# Redesigning a minibinder against ant dehydrogenase/reductase SDR family member 11

Target sequence, possibly one domain of the protein: MDRWVSKVALVTGASVGIGAQVTKMLAQKGMRVIAVARRLEKLEELAARIKREHKTEIYPMMCDVCKEEDILRVFKWADDKFGGVDVLVNNAGTVSNESIIDGSTEKYRAIMEVNVIAMAICSREMSRSIKKRKTRGHIINMNRYVEVKYAKIGLF

Starting binder: DDDDDDYEFVKIAIEYILEESFGEKVEKFSSKKDDDSRTLTAESKKGIVRAILKGNIVNIPIIDK

Modelled complex:
């Protein structure tokens, strides 16, 4: 873990749940963590908690991962501030708890946008930055699935 | 050497995810290497978290119940 000290991590969907916990873990290991989600106030609450409990900082930024311009803005900020992202955690994601029969195409598209397209855009920008910097980077994908009682269905 | 660092990093991550997701400690950790990938598994009485490492990409399936 010592080689990860001062390396830059970007965590999507970081305001609550697994994303918030991963953010805390990476910050405790000495990484500079950019924590993004739609609700900036939740990210700021997390940042205050981490600073109070663990004496380390994270970098909250509002980002709707369904909006490519928000993703591009975050990656440009990371490039300008820290020289780029070294670890990308694709955690933003949703699942529908509706049965397949009751789902709507609009909901399926929304799930694909956050679970698939946003992940691809973030991974693309990460890969472009790593190639330009001629360094190594890591992409960690939190692939979300729903286990239905009578059938197993993966919706990313 | 990068594979060793990835292994340690990912092991800590999935153990932490399992403990936070299920509220209990990891009971069993295992690693299996196949041709060009490695699968790390953390298990408890209530759940399993896996990570599949292939090159610079780590996939962690999250199964919501």
């Amino acid at each position: 873990m010592d080689r990860w000290v001062s390396k830059v991590a970007l965590v999507t969907g970081a305001s609550v749940g697994i994303g918030a916990q991963v953010t805390k873990m990476l910050a405790q290991k000495g990484m500079r963590v950019i924590a993004v989600a739609r609700r900036l106030e939740k990210l700021e609450e997390l940042a205050a908690r981490i600073k109070r409990e663990h004496k380390t900082e994270i970098y909250p930024m509002m980002c709707d991962v369904c909006k490519e311009e928000d993703i591009l803005r975050v990656f440009k900020w990371a490039d300008d501030k820290f020289g780029g992202v070294d670890v990308l955690v694709n955690n933003a994601g949703t699942v529908s708890n509706e049965s397949i029969i009751d789902g709507s195409t609009e909901k399926y598209r929304a799930i694909m946008e956050v679970n698939v397209i946003a992940m691809a855009i973030c991974s693309r920008e990460m890969s472009r930055s790593i190639k330009k910097r001629k360094t190594r980077g890591h992409i960690i994908n939190m692939n979300r699935y729903v286990e239905v009682k009578y059938a197993k269905i993966g919706l990313f | 050497d990068d594979d060793d660092d990835d292994y340690e990093f990912v092991k800590i991550a999935i153990e932490y995810i399992l403990e936070e997701s299920f509220g209990e400690k990891v009971e069993k950790f295992s690693s299996k290497k196949d041709d060009d990938s490695r699968t790390l598994t953390a298990e408890s009485k209530k759940g399993i978290v896996r990570a599949i490492l292939k090159g610079n990409i780590v996939n962690i399936p999250i199964i919501d119940k």

Every structure and outcome here is a computed view of the interface, and none is a laboratory measurement.

## Round 1: V58T

Val58 lies in the binder's fourth strand and has no known partners, because the starting design cannot be placed reliably on the target. With V58T, the predicted association seems to deteriorate. Threonine swaps a methyl for a hydroxyl, but placement stays uncertain and no contact explains the loss. The start remains the working design.

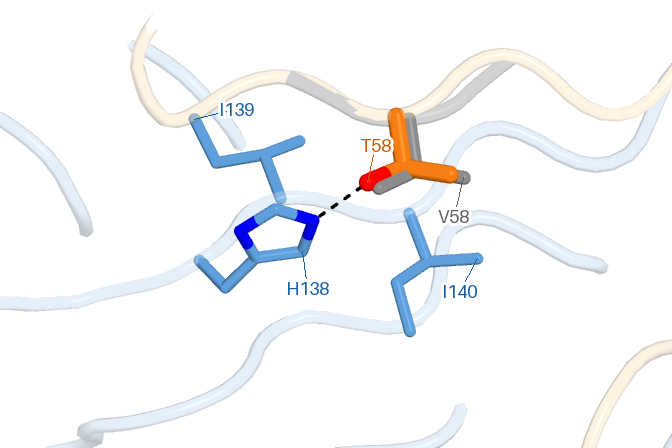
V58T near target His138, Ile139 and Ile140, with the old side chain gray, the new one orange and target residues blue. Only one of the repeated predictions is pictured each time, with dashes for its possible hydrogen bonds; the text goes by what most predictions agree on, which may be fewer bonds.

## Round 2: I60E + P61F

Binder Ile60 and Pro61, also without established contacts, share that strand. Following I60E + P61F, predicted affinity decreases relative to the working design. The new charge and aromatic ring leave the pose unresolved, and both are dropped.

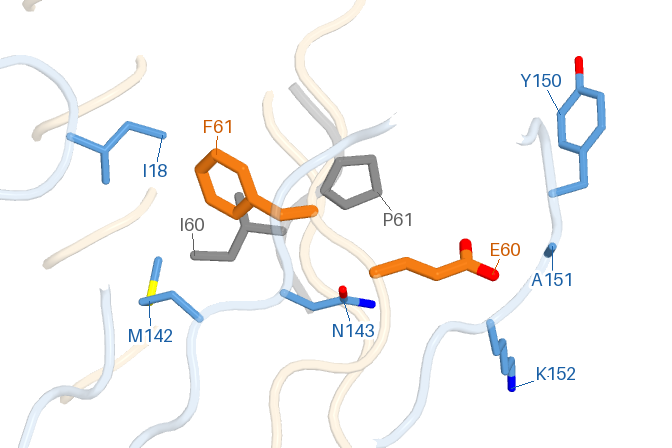
I60E + P61F near target Ile18, Met142 and Asn143, with the old binder overlaid on the new pose.

## Round 3: E8V + N56G

Binder Glu8 sits in the first helix and Asn56 in a loop, neither with known partners. I read E8V + N56G as a predicted loss for binding. Valine suits helices less well and glycine loosens loops, so either might contribute, but no dependable pose shows how. Neither is kept.

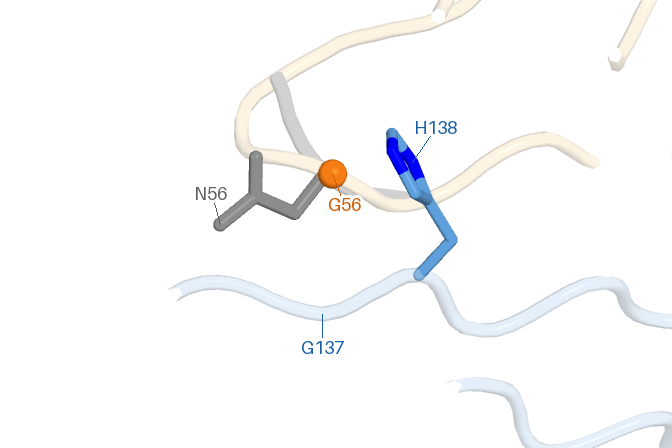
N56G near target Gly137 and His138.

## Round 4: D2P + E20Q

Binder Asp2 and Glu20, their partners unknown, lie toward opposite ends of the first helix. With D2P + E20Q, the modelled association seems to hold. Removing these negative charges does not settle the pose, and the working design stays.

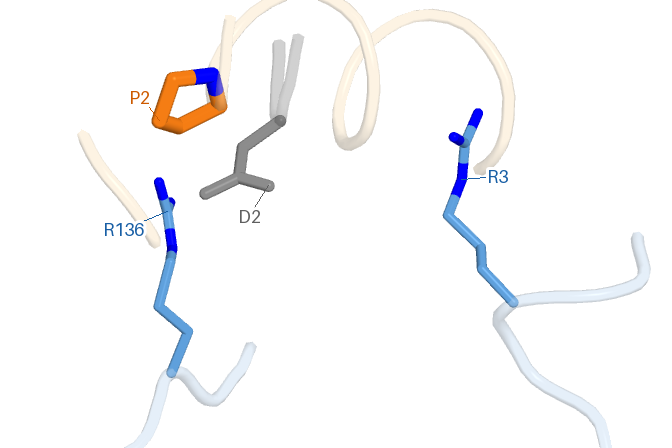
D2P near target Arg3 and Arg136.

## Round 5: N56L + I63N

The binder's loop residue Asn56 becomes hydrophobic and its strand residue Ile63 polar; neither has assigned contacts. Against the working design, predicted affinity falls after N56L + I63N. The pose remains too uncertain to explain this, and the pair is discarded.

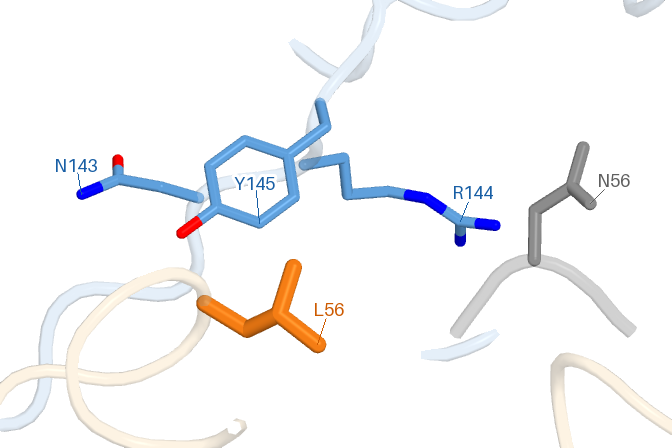
N56L near target Asn143, Arg144 and Tyr145, with the old binder superimposed.

## Round 6: V58K + N59D

Opposite charges replace binder Val58 and Asn59, strand neighbors with no known partners. As I see it, V58K + N59D costs predicted binding. Aspartate generally suits strands poorly, which may matter, though no trustworthy pose emerges. Both are dropped.

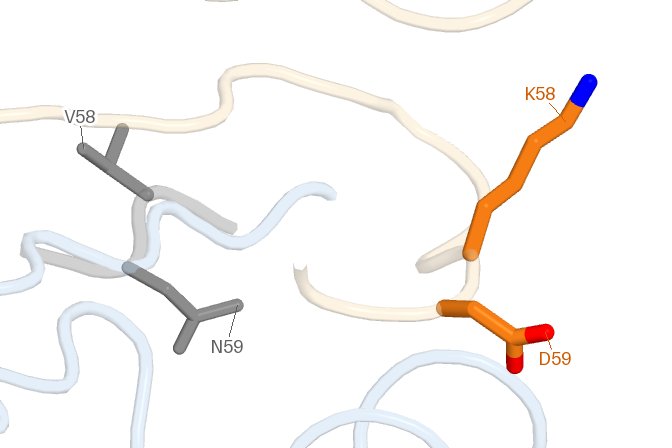
V58K + N59D with the old binder overlaid and no target residue close enough to draw.

## Round 7: N56L

Binder Asn56, still without assigned contacts, now changes alone. With N56L, the computed association appears to weaken. The pose is unresolved, but leucine, like glycine earlier, removes an amide that may help this loop. Asparagine stays.

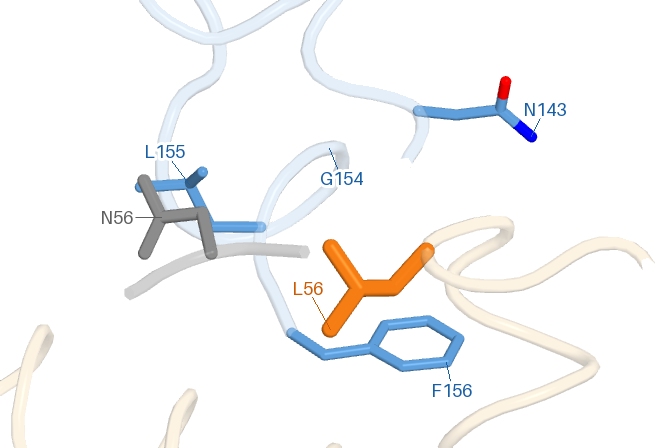
N56L near target Asn143, Leu155 and Phe156, with the old binder superimposed.

## Round 8: E8R + I60T

The charge of binder Glu8 reverses in the helix, while Ile60 becomes smaller and polar in the strand; their partners are unknown. Following E8R + I60T, expected affinity drops below the working design's. No reliable contacts explain why, and neither change survives.

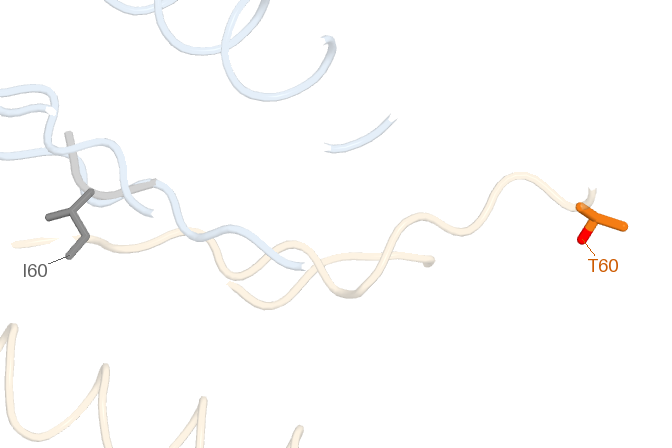
I60T with the old binder overlaid and no target residue within drawing range.

## Round 9: A13K

Binder Ala13, midway along the first helix, has no established contacts. I count A13K as a predicted loss for binding. A charge may be unwelcome here, although the still uncertain pose cannot confirm it. Alanine stays.

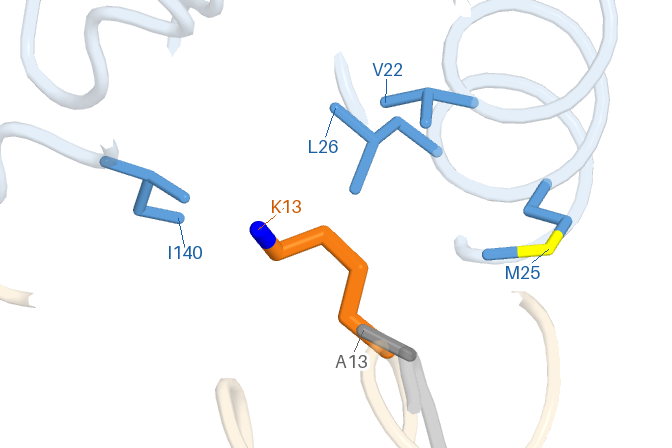
A13K near target Val22, Met25, Leu26 and Ile140.

## Round 10: Y16W + I63H

Binder Tyr16 in the helix and Ile63 in the strand also lack assigned partners. With Y16W + I63H, the predicted association seems about the same. The new rings bring no definite pose, so the working design stands.

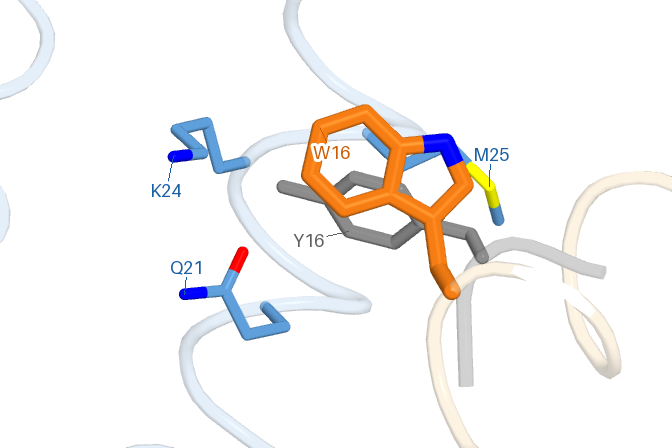
Y16W near target Gln21, Lys24 and Met25.

## Round 11: A13M + S21E

Longer side chains replace binder Ala13 and Ser21, small helix residues with no known partners. Following A13M + S21E, predicted affinity rises greatly over the working design's.

The binder now has a defined pose. Its Met13 rests against target Met25 and Ile140, while its Glu21 touches target Ile18 and Arg144 and forms a salt bridge with the arginine. A hydrophobic anchor and a charge pair plausibly fix the helix in place, though their contributions cannot be separated. Such oily surroundings would also explain why lysine fared poorly at position 13. Both changes enter the working design.

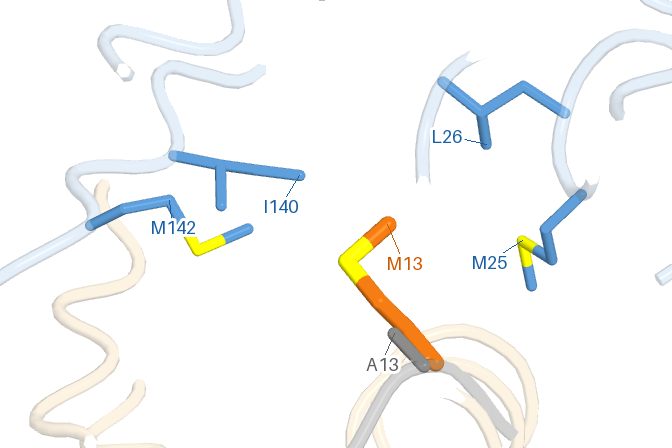
A13M near target Met25, Leu26, Ile140 and Met142.

## Round 12: D2K + I63T

Binder Asp2 forms a salt bridge with target Arg136, and binder Ile63 lies against target Tyr145 and Glu147. To my eye, D2K + I63T is a predicted loss for binding.

Lys2 puts a positive charge beside the arginine, and Thr63 only grazes the tyrosine. Binder Asp64 also loses its backbone hydrogen bonds to target Tyr145 and Glu147. Repulsion, a loosened strand end or both could be responsible. The pair is rejected.

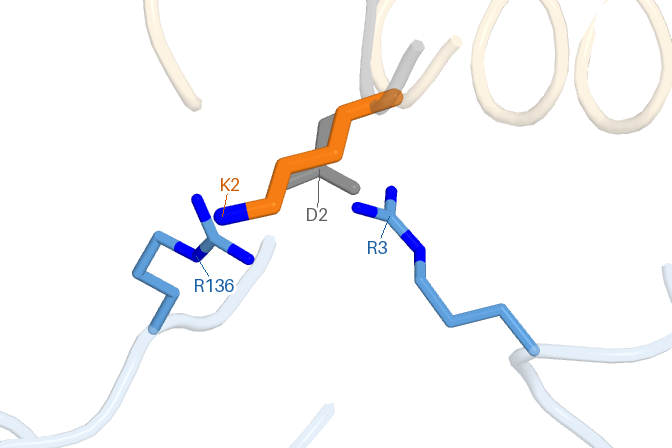
D2K near target Arg3 and Arg136.

## Round 13: P61A

Binder Pro61, in the fourth strand, leans on target Tyr145. With P61A, the modelled association seems to improve.

Alanine keeps that contact, while binder Ile17 loses touch with target Met142, so the contacts do not explain the gain. Proline restricts the backbone and lacks an amide hydrogen, and removing it may let the strand adopt a better shape. Ala61 is carried forward.

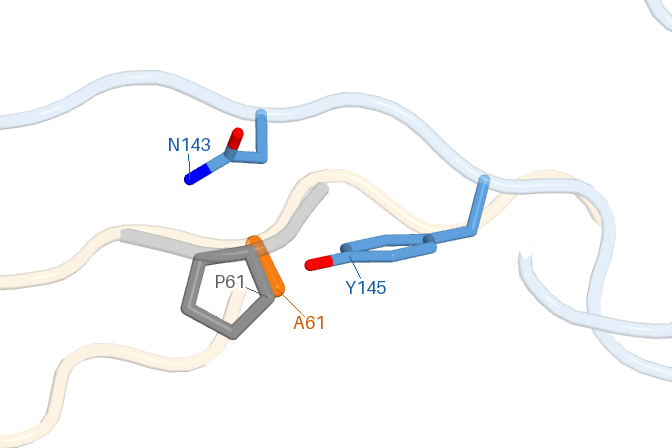
P61A near target Asn143 and Tyr145.

## Round 14: F9M + V58T

Binder Phe9, in the helix, contacts target Met1, Trp4, Leu26 and Met31. Binder Val58 touches target Ile140 and makes backbone hydrogen bonds with Ile139 and Asn141. Following F9M + V58T, predicted affinity increases over the working design's.

Met9 retains target Met1 and Trp4 but trades the others for Val87 and His138. Thr58 gives up the Ile140 contact, keeps the backbone pairing and hydrogen-bonds to target His138. Binder Glu8 gains a hydrogen bond to the target's Met1 backbone, binder Ile12 reaches target Lys29, and binder Met13 reaches target Val22, while binder Asn56 stops leaning on His138.

Flexible methionine may let the helix settle closer. V58T alone hurt in round 1, so any benefit from its hydroxyl presumably depends on the surrounding design. Both changes are kept.

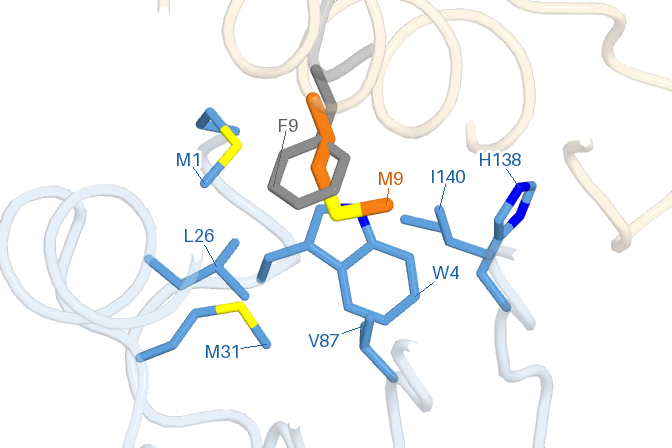
F9M amid target Met1, Trp4, Leu26, Met31, Val87, His138 and Ile140.

## Round 15: I17V + I60F

Binder Ile17, in the helix, touches target Ile18 and Val22. Binder Ile60 covers target Ile140 and Met142, its backbone pairing with Asn141 and Asn143. I take I17V + I60F as a predicted gain for binding.

Val17 contacts target Ile18 and Met142. Phe60 preserves the isoleucine's contacts and adds a hydrogen bond involving the backbone with target Asn143. Binder Asp5 now meets target Met1 and Asp2, and binder Met9 reaches target Ile140, while binder Glu21 and Ile62 leave target Ile18. Shrinking one side chain while enlarging another may fill the shared space around target Met142 better. Both are adopted.

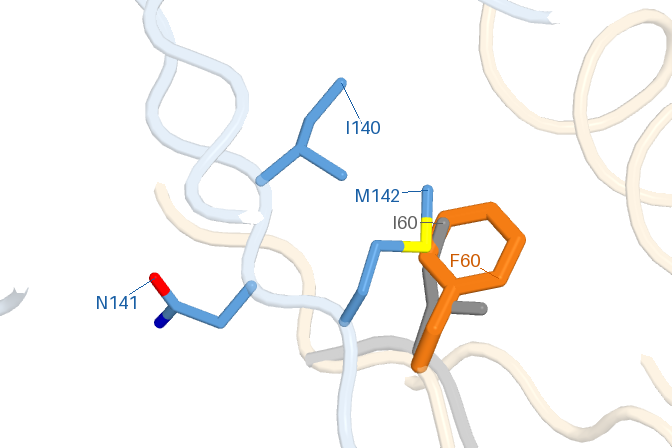
I60F near target Ile140, Asn141 and Met142.

## Round 16: K65H

Binder Lys65, in the terminal loop, has no lasting target contact. With K65H, the predicted association seems unchanged. Histidine finds no stable partner either, which likely explains the indifference. Lysine stays.

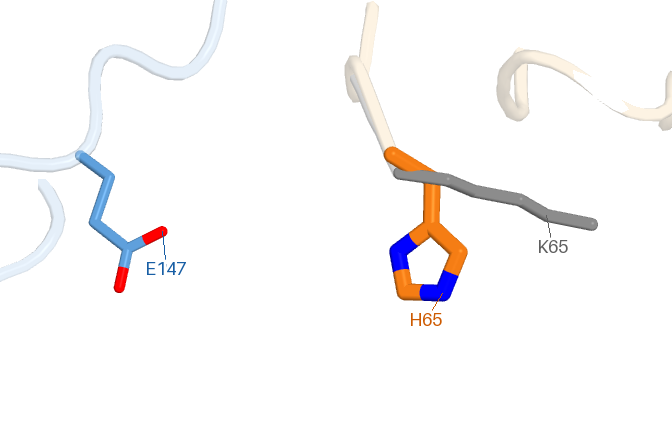
K65H near target Glu147.

## What this target wants from a binder

The best design comes from round 15 and carries F9M + A13M + I17V + S21E + V58T + I60F + P61A. It has a confidently modelled interface and is predicted to bind far better than the start.

Final binder: DDDDDDYEMVKIMIEYVLEEEFGEKVEKFSSKKDDDSRTLTAESKKGIVRAILKGNITNFAIIDK

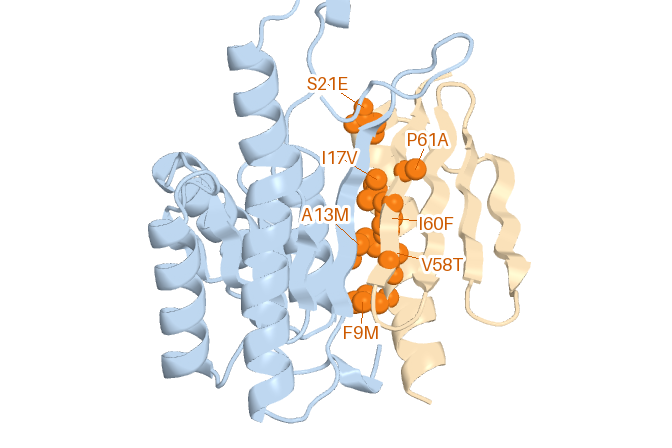
The final complex, with the target pale blue, the binder pale orange and side chains differing from the start as orange spheres.

The predictions favor a helix and a strand enclosing the target's hydrophobic patch around Val22, Met25, Leu26, Ile140 and Met142. On the binder helix, they favor flexible methionines at 9 and 13 and a compact valine at 17, with Ile12 and Tyr16 covering target Met25. Most of these changes came in pairs, so the evidence supports the combinations more than individual residues.

At the edges, they favor acidic binder residues: Asp2, Asp3 and Asp6 facing target Arg3 and Arg136, and Glu21 facing target Arg144. Binder Asp5 and Glu8 hydrogen-bond to the backbone at the target's amino terminus.

From binder position 56 to 62, they favor backbone pairing along target Ile139 to Tyr145. Polar Asn56 and Thr58 engage target Arg136 and His138, hydrophobic Phe60 covers the patch, and small Ala61 sits by target Tyr145.

They disfavor proline at binder position 61 and, on weaker evidence from unresolved poses, lysine at 13 and leucine at 56. Positive charge at 2 and polar replacements at 60 are also suspect, though each was tested only alongside another change.